Student: The target is the pilus assembly protein PilZ from a Leptospiraceae bacterium.

Target sequence: MENKRRYIRVRPHEWAPVEIQLNGVDFLDILYAEDISEGGARINVPHEFSGCTIDAAIDLVITLPEYRSFKARGRIRHVGNTRTAFGVEFISLEESSRQQLRGYVQEVHDSS

Starting minibinder: QSYFEEFLEFLATFDLTPKEAEFLEEQFEIQFESAEEGGVSPEALARLYRYMVRRALRIAARNQ

Predicted structure:
């Protein structure tokens, strides 16, 4: 069954950031989401970010404001031209985690 | 002793609310489980531990 809707994508408020742990073989980083949706995130990279490869699967822990953390798996989609951000598509997300993320995204969207 | 046991001893040095302590413990478990399943190096686990210590310090400081 196809889902023809695009997921709403929001920018976390600067005072309430979304933190994302990314890890794979031989690397671990904790970075901020520039924006996030139910289907993926764009992640800020302050400078050179080693260990990322386009199309690589990567383990994620997403921490939303107000004490909400959960696991996900993602696939790296691209690296930005300026190397200040890259995109991750979520490929595995438990239903309870998806509900938390959906609620957060709607909350931010409604307040903008 | 394990990183988790060390972290619990560290948290005990602060007057954290039950919600704060529960969050930090759960976050620690989730992040370390993910890192260990991913096969990260001991050096990366040490960096993650220091991150969790800094997060605990930030939360404790907000209550003062």

Tutor: Every structure and binding outcome here is a computed prediction, with no experimental measurement behind it.

Student: The first candidate is V40L. Binder V40, in a loop, rests against target L28. Where does it stand relative to the starting design?

Tutor: Far behind in predicted binding. No reliable bound arrangement emerges, so L40's contacts are unknown. Perhaps the longer side chain crowds this spot.

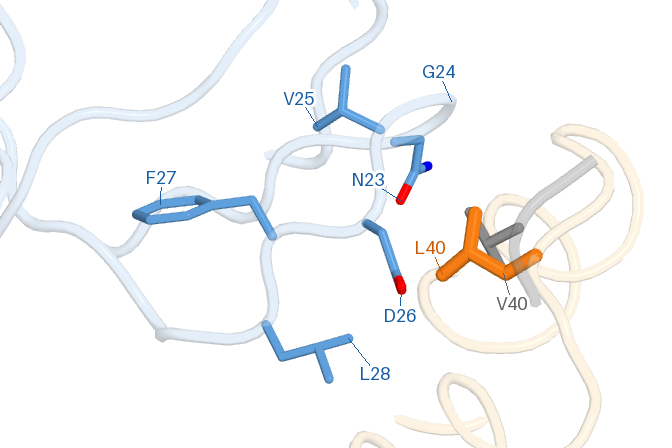
V40L near target F27 and L28, with the old side chain gray, the new one orange and target residues blue, as in all the close-ups. The close-ups each come from a single predicted structure, whose polar contacts are dashed; the description keeps to bonds found in a majority of the models.

Student: Binder S34, in helix 2, hydrogen-bonds to target N23, including through the backbone. Does S34L hurt binding?

Tutor: Yes, badly, by prediction, and the binder cannot be placed with confidence. Leucine removes the hydroxyl and may be too long to fit.

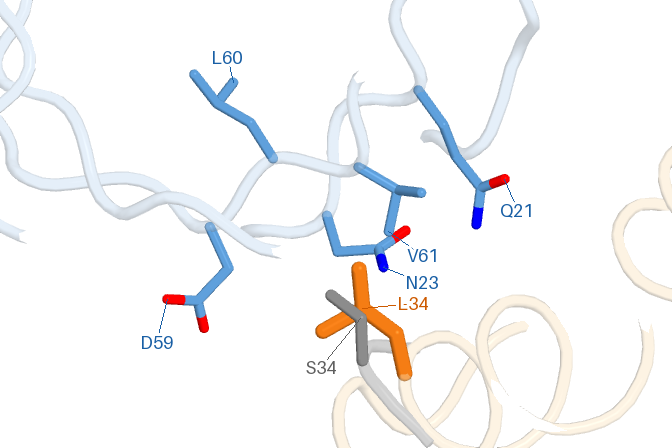
S34L beside target Q21, N23 and V61.

Student: Binder Q31 hydrogen-bonds to target Q21 and packs against it and V61. I need something at least as good as the incumbent, our best design so far. Does Q31V clear that bar?

Tutor: No, it is predicted to fall short, and its placement is uncertain. Valine lacks glutamine's reach and amide, which probably matter for pairing with Q21.

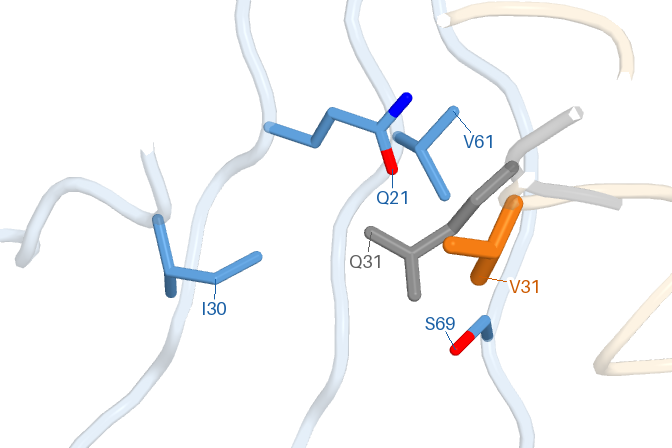
Q31V with target Q21 and V61.

Student: In binder helix 3, R47 hydrogen-bonds to the backbone of target L28, while L48 leans on that residue. Is binding diminished in R47Y+L48F?

Tutor: Yes, greatly diminished in the prediction, with no trustworthy complex. Two aromatic rings might overfill the space, but neither swap can be blamed individually.

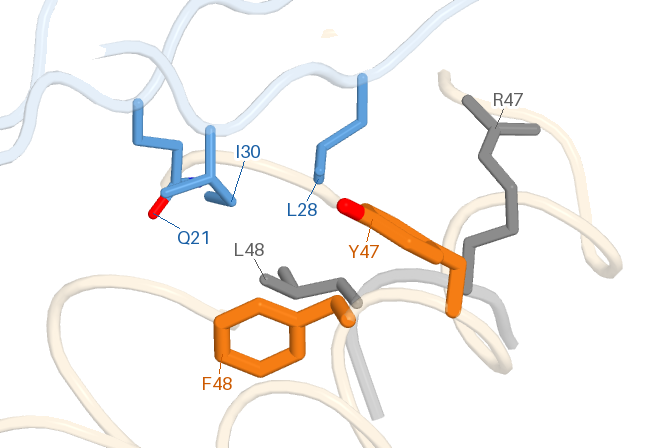
R47Y+L48F around target L28 and I30.

Student: Binder I30 lies against target V61, S69 and K71. Would you keep I30V or drop it?

Tutor: Keep it; predicted binding improves, making this the incumbent. V30 touches target V61, F70 and K71. Binder Q27 gains a hydrogen bond to target E19, while binder K19 leaves target Y67. Trimming one carbon may let the helix settle better onto the strands.

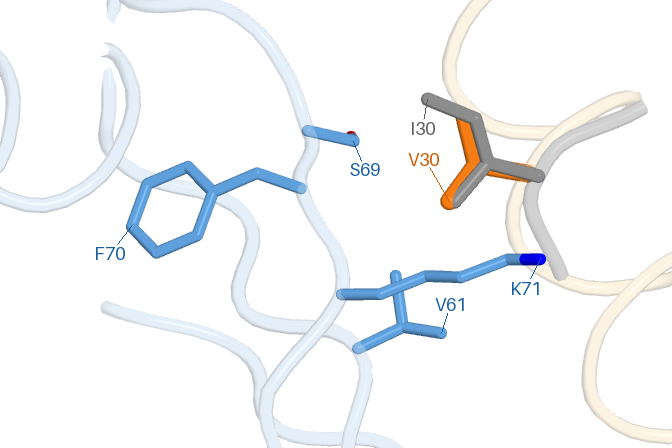
I30V against target V61, S69, F70 and K71.

Student: Binder S34 still has its hydrogen bonds to target N23. In which direction does S34M push binding?

Tutor: Steeply downward, the prediction says, leaving no dependable pose. Methionine is flexible but long, so as with leucine, I suspect a lack of room.

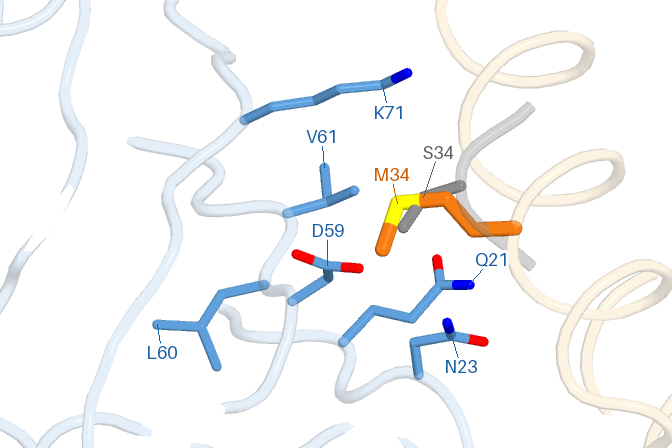
S34M near target N23, D59 and V61.

Student: Binder E26 and E37 form salt bridges with target R68 and K71, respectively. Where does E26R+E37I stand against the incumbent?

Tutor: Behind it in predicted binding. Neither new residue holds a steady target contact, and binder V30 loses target F70. Giving up both acids opposite positive residues is a plausible cause, though their shares can't be separated.

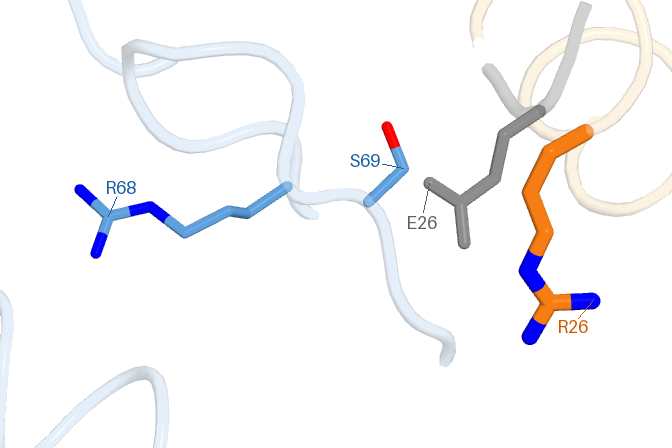
The E26R swap with target R68 and S69.

Student: In the incumbent, binder A35 only grazes target Q21, N23 and L28, and binder R47 just brushes L28. Does A35Q+R47A hurt binding?

Tutor: Yes, it is predicted to hurt severely, and no convincing complex forms. Glutamine could crowd position 35, or arginine could matter more than it appears to. Such light contacts don't settle it.

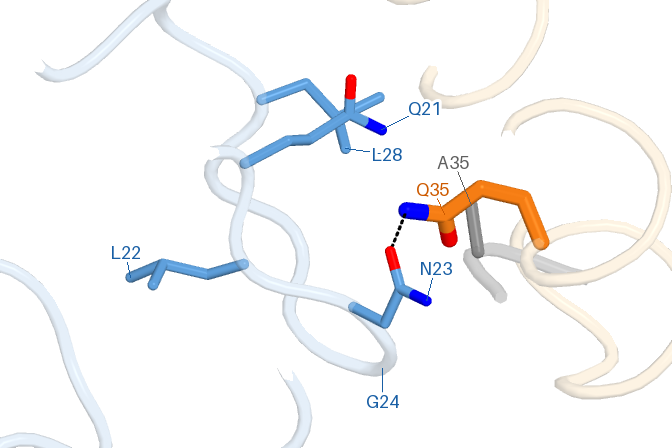
The A35Q swap near target Q21, N23 and L28.

Student: Binder V30 sits on target V61, F70 and K71. Does V30F at least match the incumbent?

Tutor: No, it is expected to fall far short, with its position on the target unresolved. Valine beats isoleucine here and phenylalanine fares badly, which suggests a shallow space suited to a small hydrophobic group.

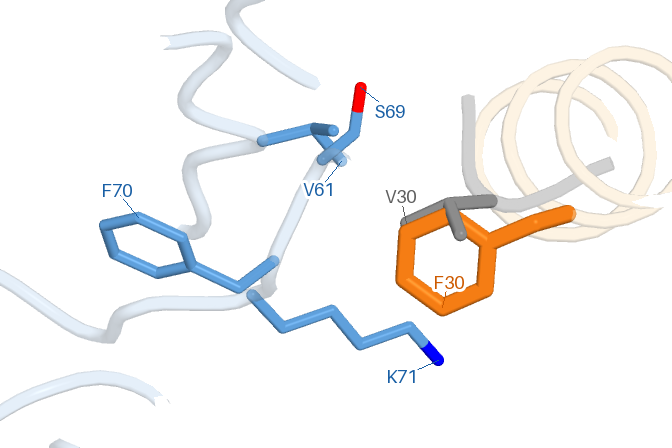
V30F facing target V61, F70 and K71.

Student: Binder A44 and R47 each make only glancing contact with target L28. Is binding diminished in A44G+R47V?

Tutor: Yes, sharply, as modelled, and the pose is unreliable. Glycine and valine both favor helices less than the residues they replace, so helix 3 may suffer. Every candidate replacing R47 has lost, but always with a second swap, so its own role stays open.

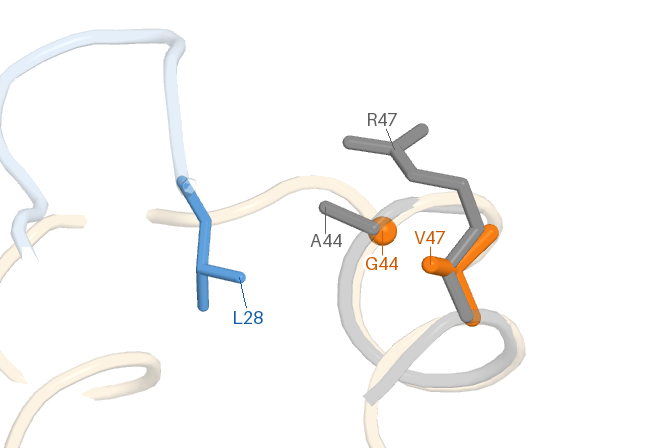
A44G+R47V laid onto the earlier design's pose, beside target L28.

Student: Binder R55 makes a salt bridge with target E19. Keep R55F or drop it?

Tutor: Drop it; predicted binding suffers heavily, and no credible docking remains. Phenylalanine cannot offer E19 a positive charge, which is the likely cost.

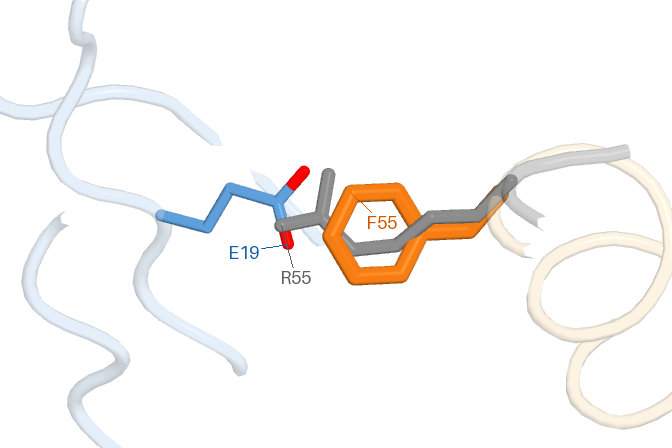
R55F laid onto the earlier design's pose, with target E19.

Student: Binder E37 pairs with the charge of target K71. Which way does E37Q push binding?

Tutor: Downward, in the prediction. Q37 hydrogen-bonds to K71, but the salt bridge is gone. Since the two side chains are so alike in shape, the negative charge itself seems to count.

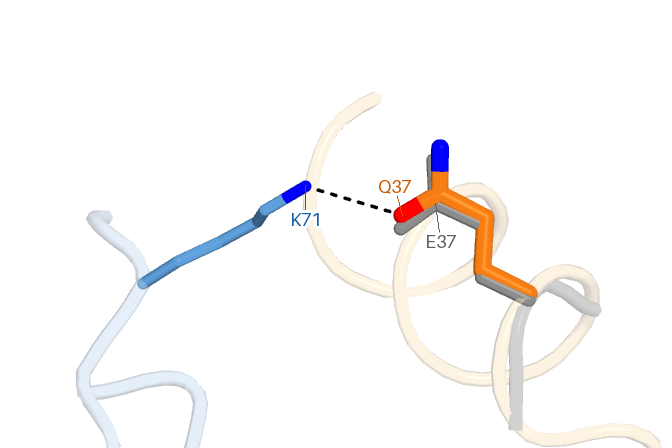
E37Q opposite target K71.

Student: Binder A44 hardly reaches target L28. Where does A44I stand relative to the incumbent?

Tutor: Ahead in predicted binding, so it takes over. I44 packs against target D26, F27 and L28, apparently filling space that alanine leaves empty. Binder E26 also gains a hydrogen bond to the backbone of target S69. Binder V40 stops packing on target L28, and binder E33 on target K71.

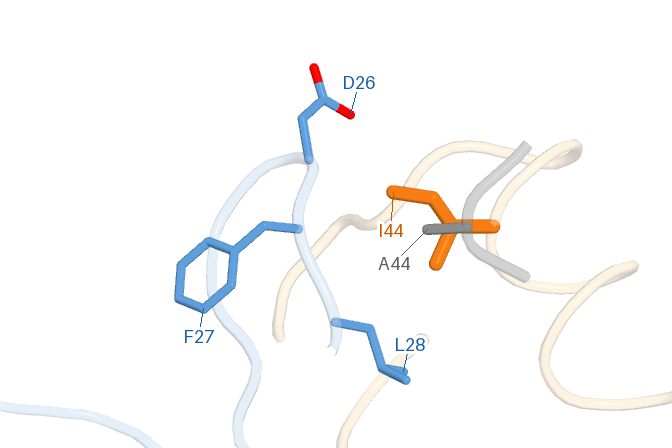
A44I with target D26, F27 and L28.

Student: Binder Y51 hydrogen-bonds to target E19 and rests on target I30. Does Y51H hurt binding?

Tutor: Yes, the predicted loss is large, although H51 keeps both interactions and also packs against E19. Elsewhere, binder E26 loses its salt bridge with target R68 and binder F23 leaves target T63, while new hydrogen bonds form to target S69 and D26. The shorter ring may shift the whole binder, but the local contacts alone don't explain the drop.

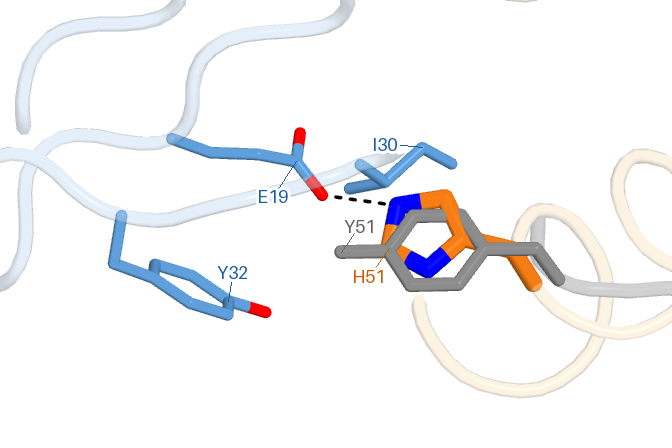
Y51H near target E19, I30 and Y32.

Student: Binder F23 packs against target T63, and binder G38 skims target N23, G24 and V25. Does F23M+G38S meet the incumbent's standard?

Tutor: Yes, it is predicted to surpass it, and both swaps carry forward. M23 lies against target E66, while S38 hydrogen-bonds to target N23 and D59 and touches G24. Binder E33 packs on target K71 again, though the binder's E26 loses its bridge to target R68 and its Q27 loses the bond to target E19. A small hydroxyl suits those polar neighbors of position 38, but either swap could supply the gain.

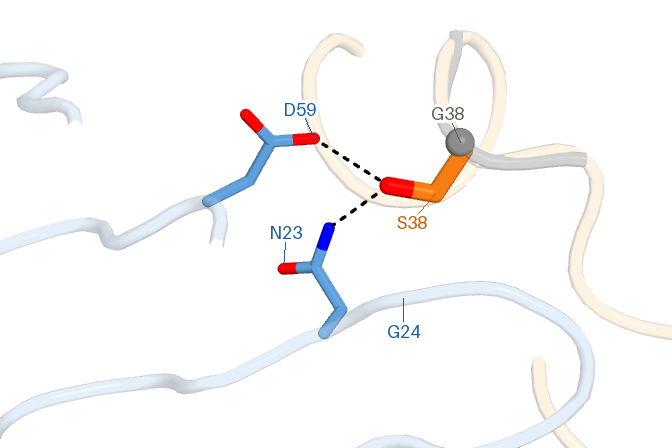
The G38S swap among target N23, G24 and D59.

Student: Binder Y51 now packs against target E19 and I30, still hydrogen-bonding to E19. Is binding diminished in Y51M?

Tutor: Yes, predicted binding is much diminished. M51 retains only target I30, and binder V30 slips off target V61. Histidine keeps the hydrogen bond and still loses, so tyrosine's size, reach and hydroxyl probably work together.

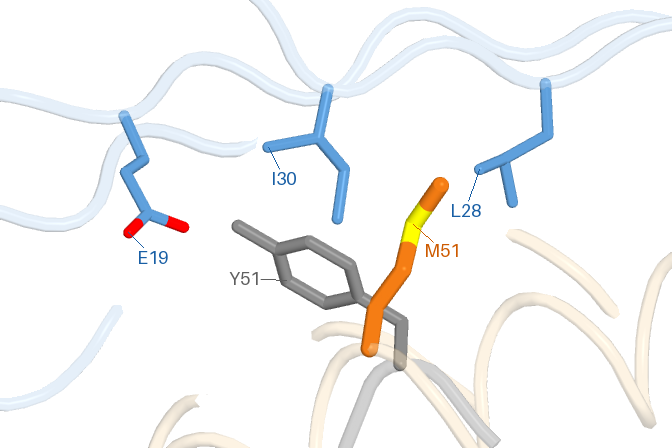
Y51M with target E19, L28 and I30.

Student: Binder Q27 rests on target T63 and S69. Would you keep Q27E?

Tutor: Drop it; computed binding suffers greatly. E27 puts a negative charge near target E19, and repulsion is the likely trouble. Binder Q31 loses a hydrogen bond to target Q21 and binder Y51 stops packing on E19. A new bond from binder R62 to target Y67 doesn't appear to compensate.

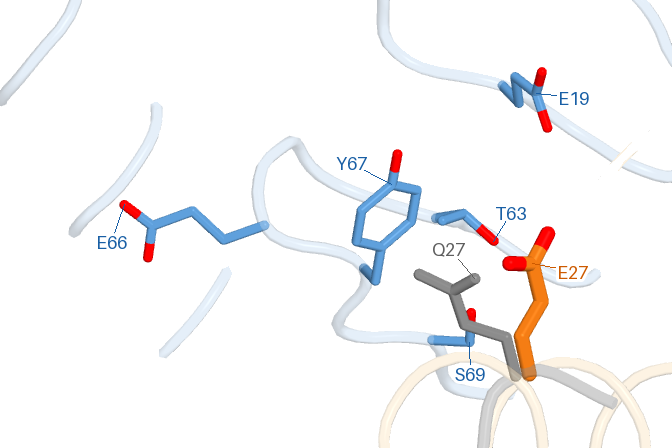
Q27E near target E19, T63 and S69.

Student: Binder S34 remains hydrogen-bonded to target N23. In which direction does S34V push binding?

Tutor: Nowhere much; predicted binding stays about level, and the incumbent remains. V34 packs against target N23, V61 and K71. That seems to offset losing serine's bonds, along with binder S38's bond to N23, binder E33's packing on K71 and binder E37's bridge to it. Though leucine and methionine appear in earlier designs, the comparison suggests that compactness matters more here than the hydroxyl.

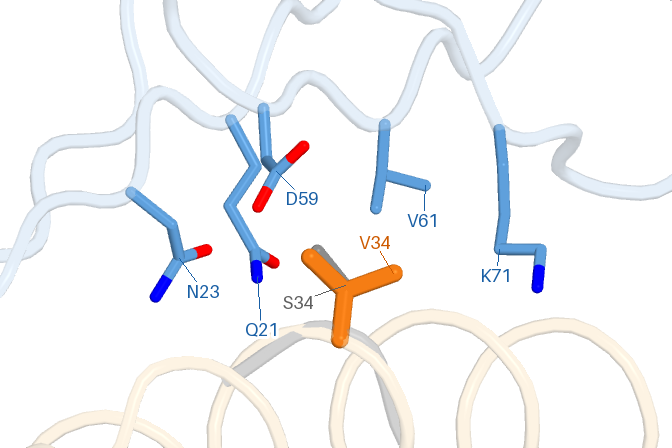
S34V among target N23, V61 and K71.

Student: Which design is best overall?

Tutor: The one carrying F23M+I30V+G38S+A44I. It is predicted to bind far better than the start, with a confidently modelled interface.

Final sequence: QSYFEEFLEFLATFDLTPKEAEMLEEQFEVQFESAEESGVSPEILARLYRYMVRRALRIAARNQ

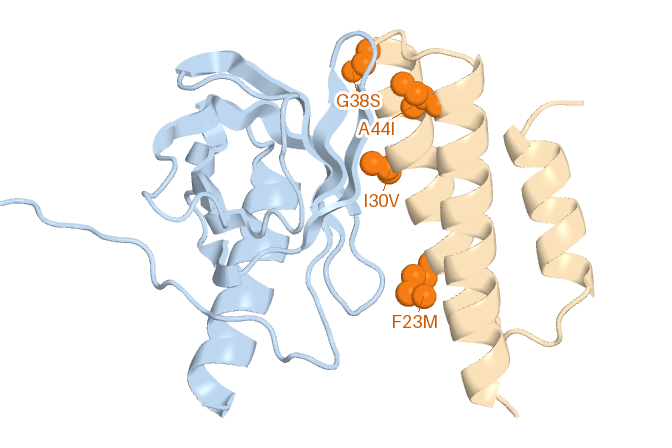
The whole final complex, with the target pale blue, the binder pale orange and side chains that differ from the start as orange spheres.

Student: What does this target want from a binder?

Tutor: Along binder helix 2, the predictions favor a small hydrophobic residue at 30 against target V61, glutamine at 31 for target Q21, and compact serine or valine at 34 beside target N23. Target K71 pairs with binder E33 and E37, and the acid at 37 is preferred over its amide. Binder M23 and S38 are favored as a pair.

On helix 3, they favor isoleucine at 44, which shares target L28 with binder L48, and tyrosine at 51 spanning target E19 and I30. Target E19 also forms salt bridges with binder R55 and R58, though only the former is probed by a swap.

The predictions argue against an acid at binder position 27, bulk at 30, long side chains at 34, and removing the charge at 37 or 55. Leucine at 40 is also disfavored, at least in the starting design. Added bulk seems to pay where there is room to fill, as at 44.